Reading an antibody interface on a CheY-like receiver domain

The target is a bacterial CheY-like response regulator receiver domain. The site covers a helix near its N terminus, the following strand and nearby loops.

Target sequence: MKSRILVVDDESMIRSMLRQVLESDGYEVYEASDGMAAQNIYREEPFDVIITDLAMPERNGLEVIDEVSRSFPHVKIIAMSANASGGGGVDLASARNKGAHRTFPKPFGMGDLKNAVKALLA

Starting antibody Fv: VH: QVQLQESGPGLVKPSETLSLTCAVSGYSSFNNALFGWIRQPPGKGLEWIGSIFVGIFTVYNPSLKSRVTISVDTSKNQFSLKLSSVTAADTAVYYCAGMEPGDSEGGNWGQGTLVTVSS VL: QSVLTQPPSVSAAPGQKVTISCSGSSSNIRRYFVSWYQQLPGTAPKKLIYDNNKRASGIPDRFSGSKSGTSATLGITGLQTGDEADYYCGTPQTNVLTVFGGGTKLEIK

In silico complex, binder last:
């Protein structure tokens, strides 16, 4: 049974890149383009890992992390953030406080992401 | 002002290597872009050949993977396609396409170039 | 046979509306985002719709997209003779960045 991963990012190129990398490792990958779409998905189906961008136009990733960590405690959470002026490092610290298990500033190495997913699922 | 333009030989002999280059202009972040090749045999539909996430990895259509190589030259803002061991079935219009970070709409296509595989 | 199935052709008169279907599976359309492309005669494909239902820049609102289950639909209202073209759906498939439908020729009569 393949581990199930939800990727949440409003950039189609980032979603495509993550999907290709994770599917090549044998995971079953699902995508959402914003936090509300993600919410509709993870409330209806179980996931092993959720990878979410923090800065999204509709619902930010901190809200996703907060709900998932409280309501779905077995789900592992990886947060990503662009290190935009004034925001990226603080946002990642907030993500950890909300329950993210790993955090990545963008841009990030695909090898590091793959290793984090593998470790969280071990 | 984004422009992608294919170039290369229009005629390739069977068993040889098809080689095309796509010149890219108007991108602000070529080094972080996603580029791809798509082909269309005359009168038929579209087939994705492969793509390169610059600086990260390359992914190919499984049906072509053993014969295809995509590479990039960041100093010239160009990327290329090599398809080895061609047959008449590889006759097609070849398109390059690209998108850069922040482009949620999925990028731009070149105008296409016909490559005929014939003795 | 294409992994994504489209009707080979559809036709309508100017001013009318049409829909073009794209039938896929749980390994593509159900799971991933669908795009639609217009290919006018002798030209490269041009993206019309991305992320299932969002119009690309410069595309008039008489073009629309939707997705339900394993199927996607392109809608075109207020048909004009310049809409005569081939239309393709495209979407990722598991371990494949993009698969395309076989294309639908729209004829304006």
């Amino acid at each position: 049974m393949k581990s199930r991963i939800l990727v949440v990012d409003d950039e189609s190129m980032i979603r495509s890149m993550l999907r290709q990398v994770l599917e090549s490792d044998g995971y079953e990958v699902y995508e959402a383009s914003d936090g509300m779409a993600a919410q509709n998905i993870y409330r209806e189906e179980p996931f092993d890992v959720i990878i979410t961008d923090l800065a999204m136009p509709e619902r930010n990733g901190l809200e996703v992390i907060d709900e998932v960590s409280r309501s779905f405690p077995h789900v592992k959470i990886i947060a990503m953030s662009a290190n935009a002026s004034g925001g990226g490092g603080v946002d990642l610290a907030s993500a950890r406080n909300k329950g993210a298990h790993r955090t990545f500033p963008k841009p990030f190495g695909m090898g590091d992401l793959k290793n984090a997913v593998k470790a969280l699922l071990a | 002002q984004v422009q992608l333009q294919e170039s290369g030989p229009g005629l390739v002999k069977p068993s040889e290597t098809l080689s095309l280059t796509c010149a890219v202009s108007g991108y602000s972040s070529f080094n972080n872009a996603l580029f791809g090749w798509i082909r269309q045999p005359p009168g038929k539909g579209l087939e994705w050949i492969g793509s390169i996430f610059v600086g990260i990895f390359t992914v190919y259509n499984p049906s072509l993977k053993s014969r295809v190589t995509i590479s990039v030259d960041t100093s010239k803002n160009q990327f290329s396609l090599k398809l080895s061991s061609v047959t008449a079935a590889d006759t097609a219009v070849y398109y390059c396409a690209g998108m850069e970070p922040g482009d949620s709409e999925g990028g731009n296509w070149g105008q296409g170039t016909l490559v005929t595989v014939s003795s | 046979q294409s992994v994504l199935t489209q009707p080979p052709s559809v036709s309508a008169a100017p001013g009318q509306k049409v829909t073009i279907s794209c039938s896929g599976s749980s390994s593509n359309i159900r799971r991933y985002f669908v795009s639609w492309y217009q290919q006018l005669p002798g030209t490269a494909p041009k993206k019309l719709i991305y992320d299932n239902n969002k119009r690309a820049s410069g595309i008039p609102d008489r073009f629309s997209g939707s997705k339900s289950g394993t199927s996607a639909t392109l809608g075109i209202t207020g048909l004009q003779t310049g809409d005569e073209a081939d239309y393709y759906c495209g979407t990722p498939q598991t371990n494949v960045l993009t698969v395309f439908g076989g294309g639908t020729k729209l004829e304006i009569k």

Binder residues carry H: or L: for the heavy or light chain and are numbered sequentially along each chain; unprefixed residues belong to the target. All structures and binding effects here are model predictions, not experimental findings.

Initially, the heavy chain lies against Met13, Ser16, Met17, Gln20 and Val21 on the helix, while the light chain meets a charged surface including Arg15, Arg19, Glu23 and Glu31. Each step edits the baseline, meaning the best design so far.

Step 1 is H:F53L + H:F57W, both in CDR-H2. H:Phe53 rests on Ser16 and Met17, and H:Phe57 on Met17, Gln20 and Val21. The effect on binding is a probable large impairment. The variant has no reliable placement on the target. Shrinking one side chain and enlarging the other may spoil the fit along the helix, though neither edit can be singled out.

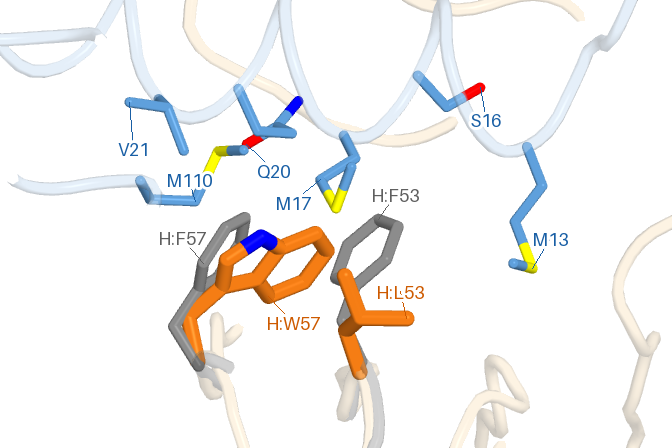
H:F53L + H:F57W laid onto the baseline pose near Met17 and Gln20, with old side chains gray, new ones orange and target residues blue. Throughout, dashed lines are the polar contacts of just the one model drawn; the discussion ignores those that don't recur across predictions.

Step 2 is H:N32G + H:F57W. H:Asn32 in CDR-H1 grazes Met13, and H:Phe57 covers Met17, Gln20 and Val21. I'd call this a predicted loser by a wide margin. The binding arrangement is again uncertain. Tryptophan is common to both steps and may be too bulky here, but glycine could also loosen CDR-H1.

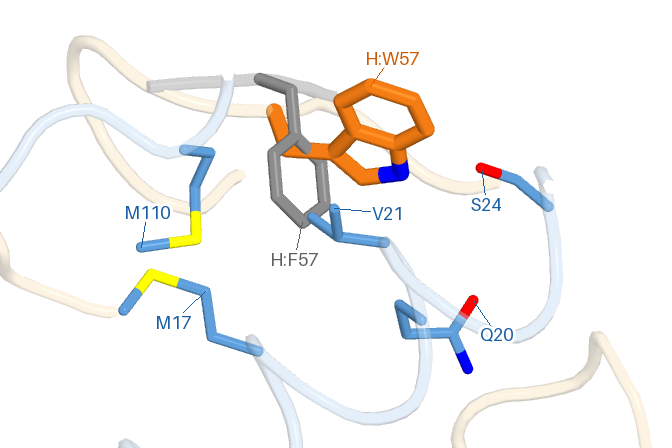
H:F57W with Met17, Gln20 and Val21.

Step 3 is H:F53N + H:S104G. H:Phe53 sits on Ser16 and Met17, while H:Ser104 in CDR-H3 only brushes Asp10 and Ser12. The predicted verdict is strongly destabilizing for binding. No dependable pose emerges. A small polar amide is probably a poor partner for methionine, although added flexibility in CDR-H3 may contribute.

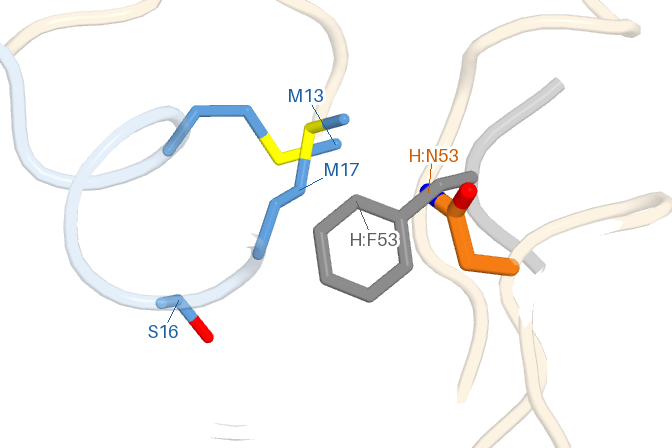
H:F53N with Met13, Ser16 and Met17.

Step 4 is L:R31M, in CDR-L1, where the arginine lightly touches Glu23, Glu28, Val29 and Tyr30. The likely effect is that binding gets much weaker. The model cannot place this variant with confidence. Such light contacts hardly explain the loss, but charge acts at a distance, and neutral methionine presumably gives up an attraction to the nearby glutamates.

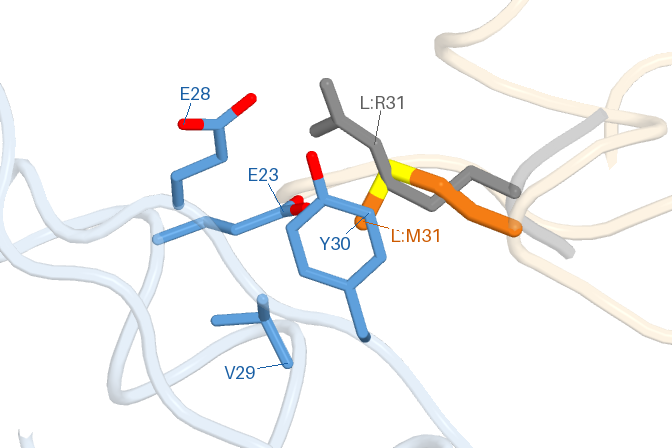
L:R31M laid onto the baseline pose near Glu23, Glu28 and Tyr30.

Step 5 is H:P101T + L:N95Y. H:Pro101 in CDR-H3 leans on Met13, and L:Asn95 in CDR-L3 has a backbone hydrogen bond to Glu23. This is likely a far poorer binder than the baseline. Its contacts cannot be trusted. Losing proline's rigidity or accommodating a large tyrosine could each disturb a contacting loop.

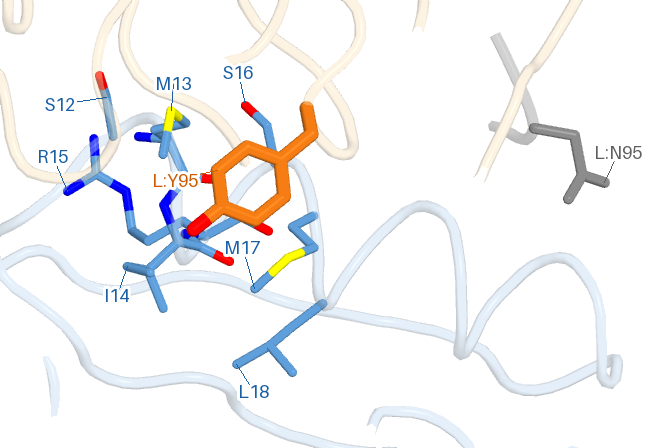
L:N95Y laid onto the baseline pose, with Arg15, Ser16 and Met17.

Step 6 is L:Y32Q + L:D51Y. L:Tyr32 lies against Arg19 and hydrogen-bonds to Glu23, while L:Asp51 in CDR-L2 forms a salt bridge with Arg15. For binding, this is a probable severe impairment. No convincing pose remains. The pair removes a ring from one arginine and a countercharge from another, and either loss might matter.

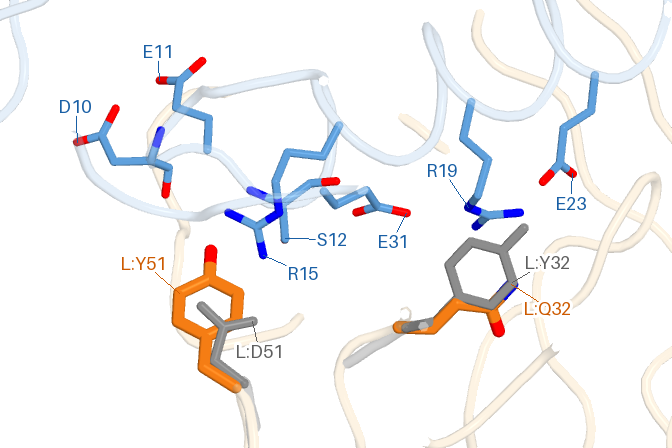
L:Y32Q + L:D51Y laid onto the baseline pose near Arg15, Arg19 and Glu23.

Step 7 is H:F53R alone, replacing the ring on Ser16 and Met17. I'd expect a heavy loser for binding. The placement is once more unreliable. Leucine, asparagine and arginine have all appeared here in much poorer designs, suggesting that this patch prefers a flat, nonpolar ring, though only arginine is tested alone.

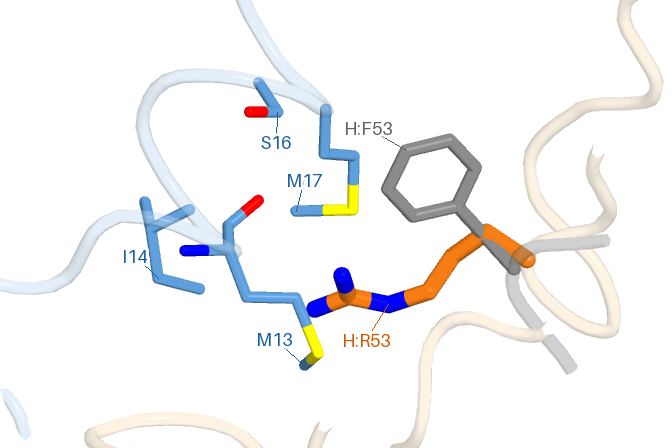
H:F53R laid onto the baseline pose near Met13, Ser16 and Met17.

Step 8 is H:S104K, at the serine that skims Asp10 and Ser12. The predicted verdict is stabilizing for binding. Lysine lies against Asp10 and forms a salt bridge with it. Its length and positive charge probably let it use an acidic loop that serine scarcely reaches. The edit joins the baseline.

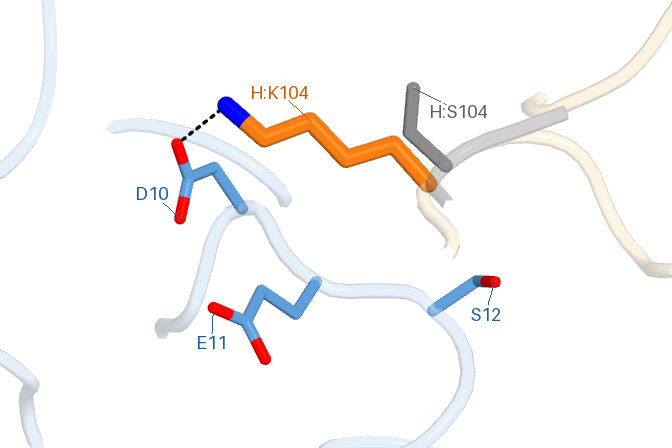
H:S104K with Asp10, Glu11 and Ser12.

Step 9 is H:N32P + L:L97I. In this baseline, H:Asn32 grazes Met13, and L:Leu97 in CDR-L3 grazes Arg19 and Gln20. Binding likely gets weaker. Yet proline packs against Met13, isoleucine meets Gln20, and L:Arg30 gains a salt bridge with Glu45. These contacts do not explain the decline; proline may strain CDR-H1.

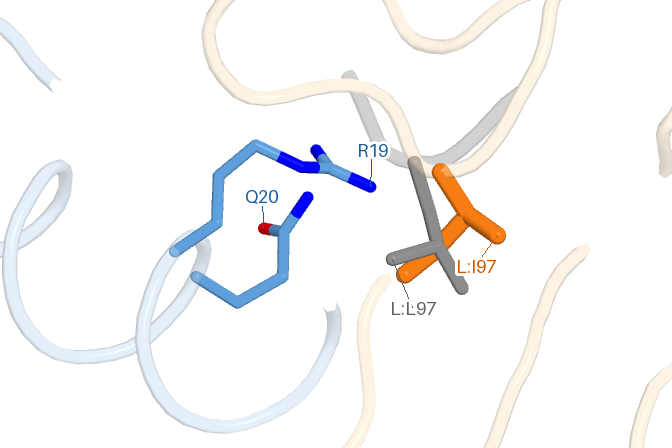
L:L97I with Arg19 and Gln20.

Step 10 is H:L34I + H:P101D. H:Leu34 in CDR-H1 is now at the fringe of Met13, while H:Pro101 rests on it. The variant is likely a much poorer binder than the baseline. Isoleucine reaches Met13, but the aspartate lands near Glu11, and L:Arg31 loses the salt bridge it has with Glu28 in this baseline. Charge repulsion is a plausible cause, as is losing proline, which step 5 also removes.

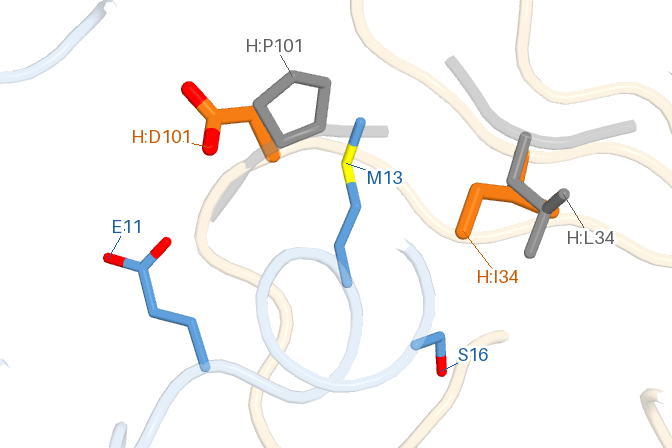
H:L34I + H:P101D with Glu11, Met13 and Ser16.

Step 11 is H:M99D + L:F33A. H:Met99 in CDR-H3 contacts Met13, and L:Phe33 in CDR-L1 spreads over Arg15, Glu31, Ala32 and Ser33. The pair is a probable improvement in binding. Aspartate keeps the Met13 contact and hydrogen-bonds to Ser12, while alanine only brushes Arg15 and Glu31. Nearby, L:Arg31 gains a backbone-to-backbone hydrogen bond with Glu31, L:Tyr32 packs on Glu31, and L:Arg30 pairs with Glu45. Aspartate suits the start of a helix, and removing the ring may let CDR-L1 settle closer. The credit cannot be divided, and both edits are kept.

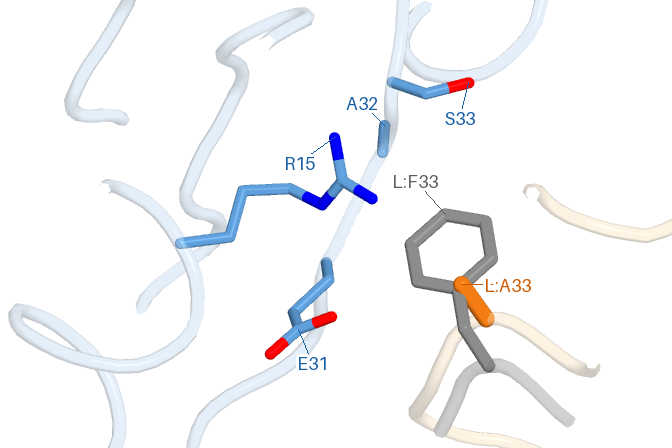
L:F33A with Arg15, Glu31, Ala32 and Ser33.

Step 12 is L:A33L + L:L97F. L:Ala33 has slight contact with Arg15 and Glu31, as L:Leu97 does with Ser16, Arg19 and Gln20. I'd call this a predicted winner. Leucine fits against Arg15 and Ser33, phenylalanine reaches Ser16, and H:Asp103 gains a backbone hydrogen bond to Ser12. The larger side chains may fill gaps, with leucine less crowding than the original ring at its position. Both enter the baseline.

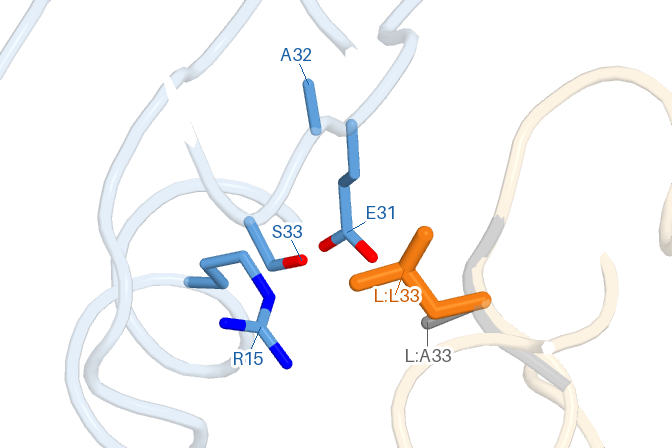
L:A33L with Arg15, Glu31 and Ser33.

Step 13 is H:K104S + L:F97L, undoing the lysine paired with Asp10 and the ring on Ser16. The predicted verdict is neutral for binding, so the baseline stands. Both restored residues make only glancing contact, but H:Leu34, H:Phe53 and H:Phe57 gain packing along the helix, perhaps compensating. The lysine's advantage may therefore depend on its surroundings.

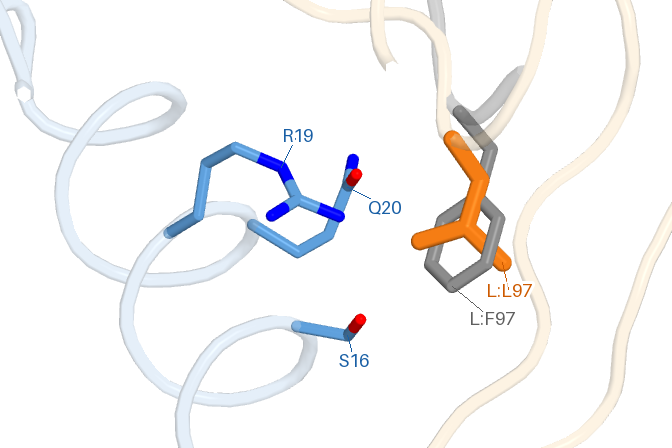
L:F97L with Ser16, Arg19 and Gln20.

Step 14 is H:F57M + L:D51Y. H:Phe57 now contacts Gln20, while L:Asp51 pairs with Arg15 and touches Ser33. Binding likely gets neither stronger nor weaker, and neither edit is kept. Methionine spans Met17, Gln20 and Val21. Tyrosine packs on Asp10, Arg15 and Ser33 and hydrogen-bonds to the backbone of Asp10 and Ser12. These gains seem to offset the lost salt bridge and lost CDR-H3 contacts with Glu11 and Met13. That casts suspicion on L:Y32Q in step 6, although the baselines differ.

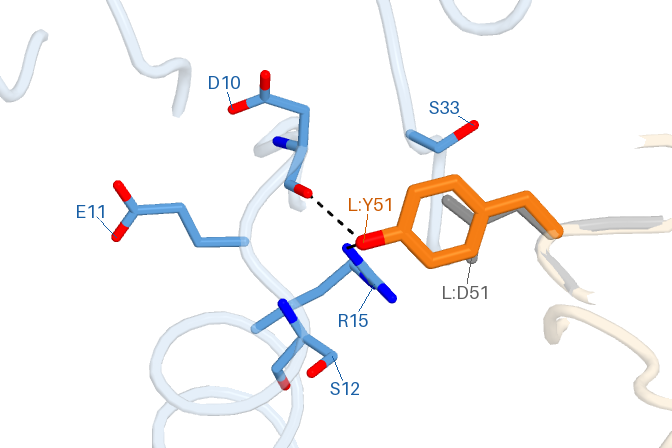
L:D51Y with Asp10, Ser12, Arg15 and Ser33.

Step 15 is H:D99E + L:L33D. H:Asp99 packs on Met13 and hydrogen-bonds to Ser12 and the Met13 backbone; L:Leu33 rests on Arg15 and Ser33. This is likely a poorer binder than the baseline. Glutamate preserves the contacts of H:Asp99. L:Asp33 forms a salt bridge with Arg15 but also sits near Glu31, and H:Asp103 and H:Gly106 lose their backbone hydrogen bonds to Ser12. Repulsion and lost packing may outweigh the new bridge.

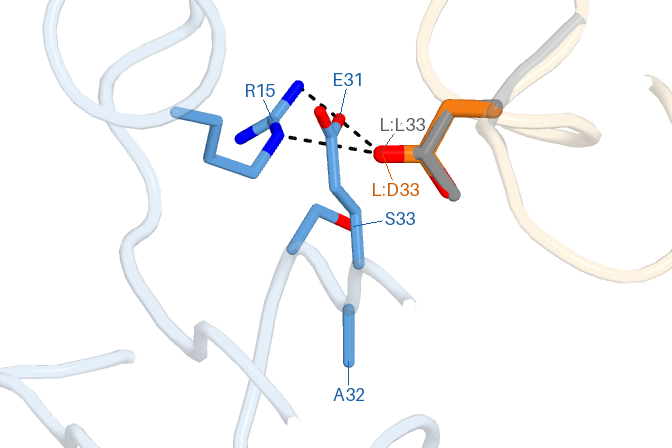
L:L33D with Arg15, Glu31 and Ser33.

Step 16 is H:E105D + L:L33D. H:Glu105 in CDR-H3 just reaches Ser12, and L:Leu33 lies on Arg15 and Ser33. The outcome is a probable large impairment of binding. H:Asp105 makes no lasting contact, and L:Asp33 again sits between Arg15 and Glu31. The same bonds to Ser12 disappear, along with the bond from H:Asp99 to the Met13 backbone. The shared light-chain edit is a suspect, and shortening H:Glu105 may add to the cost.

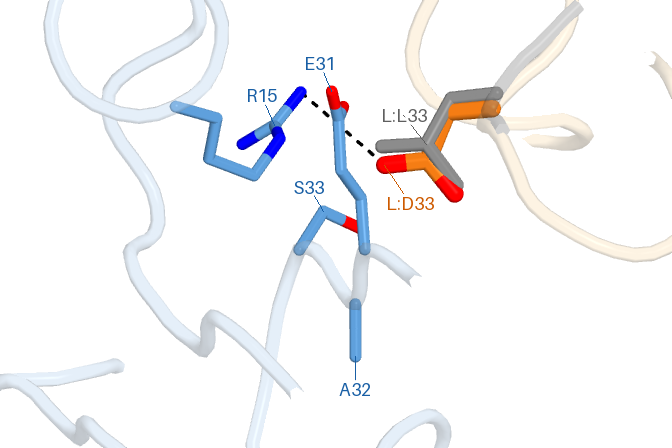
L:L33D with Arg15, Glu31, Ala32 and Ser33.

Step 17 is H:E100I, at a CDR-H3 glutamate that grazes Met13. I'd call it neutral for predicted binding, and it is not kept. Isoleucine also only grazes Met13, suggesting that this side chain contributes little. H:Asp103 and H:Gly106 lose their bonds to Ser12 here too, so that loss alone probably does not explain the preceding declines.

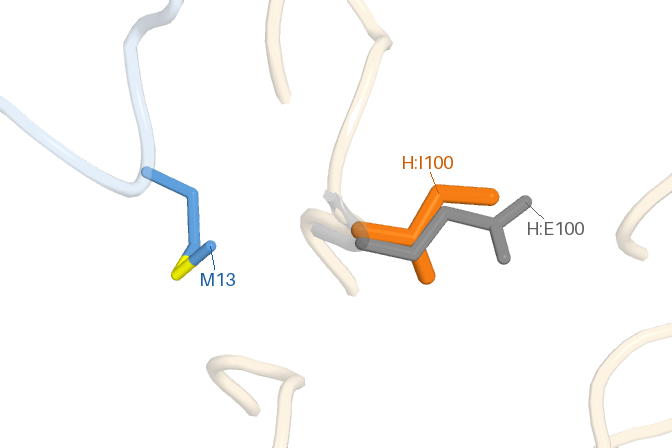
H:E100I with Met13.

The best design is the baseline from step 12, carrying H:M99D + H:S104K + L:F33L + L:L97F. It has a confidently modelled interface and is predicted to bind far better than the start.

Final sequence: VH: QVQLQESGPGLVKPSETLSLTCAVSGYSSFNNALFGWIRQPPGKGLEWIGSIFVGIFTVYNPSLKSRVTISVDTSKNQFSLKLSSVTAADTAVYYCAGDEPGDKEGGNWGQGTLVTVSS VL: QSVLTQPPSVSAAPGQKVTISCSGSSSNIRRYLVSWYQQLPGTAPKKLIYDNNKRASGIPDRFSGSKSGTSATLGITGLQTGDEADYYCGTPQTNVFTVFGGGTKLEIK

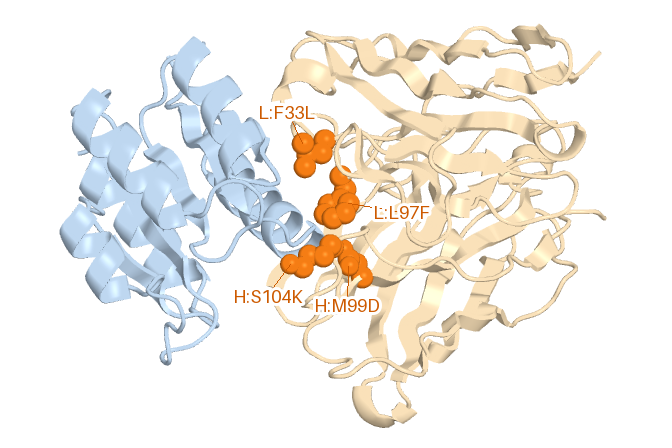
The final complex, with the target pale blue, the binder pale orange and side chains that differ from the start as orange spheres.

On the helix, the predictions favor an aromatic H:Phe53 against Met13 and Met17, a rigid H:Pro101 against Met13, and phenylalanine or possibly methionine at H:57. Near the start of the helix, they favor an acidic H:99 bonded to Ser12 and the Met13 backbone. H:Lys104 complements Asp10 and L:Phe97 covers Ser16, though these can be reverted together without evident cost.

On the charged surface, the predictions favor a positive L:Arg31 near Glu28, L:Tyr32 across Arg19 and Glu23, and a medium-sized nonpolar side chain at L:33. Arg15 appears to accept either aspartate or tyrosine at L:51. The best-supported things to avoid are arginine at H:53 and neutral methionine at L:31. Paired edits also warn against tryptophan at H:57, and against aspartate at H:101 or L:33, where it sits beside a target glutamate.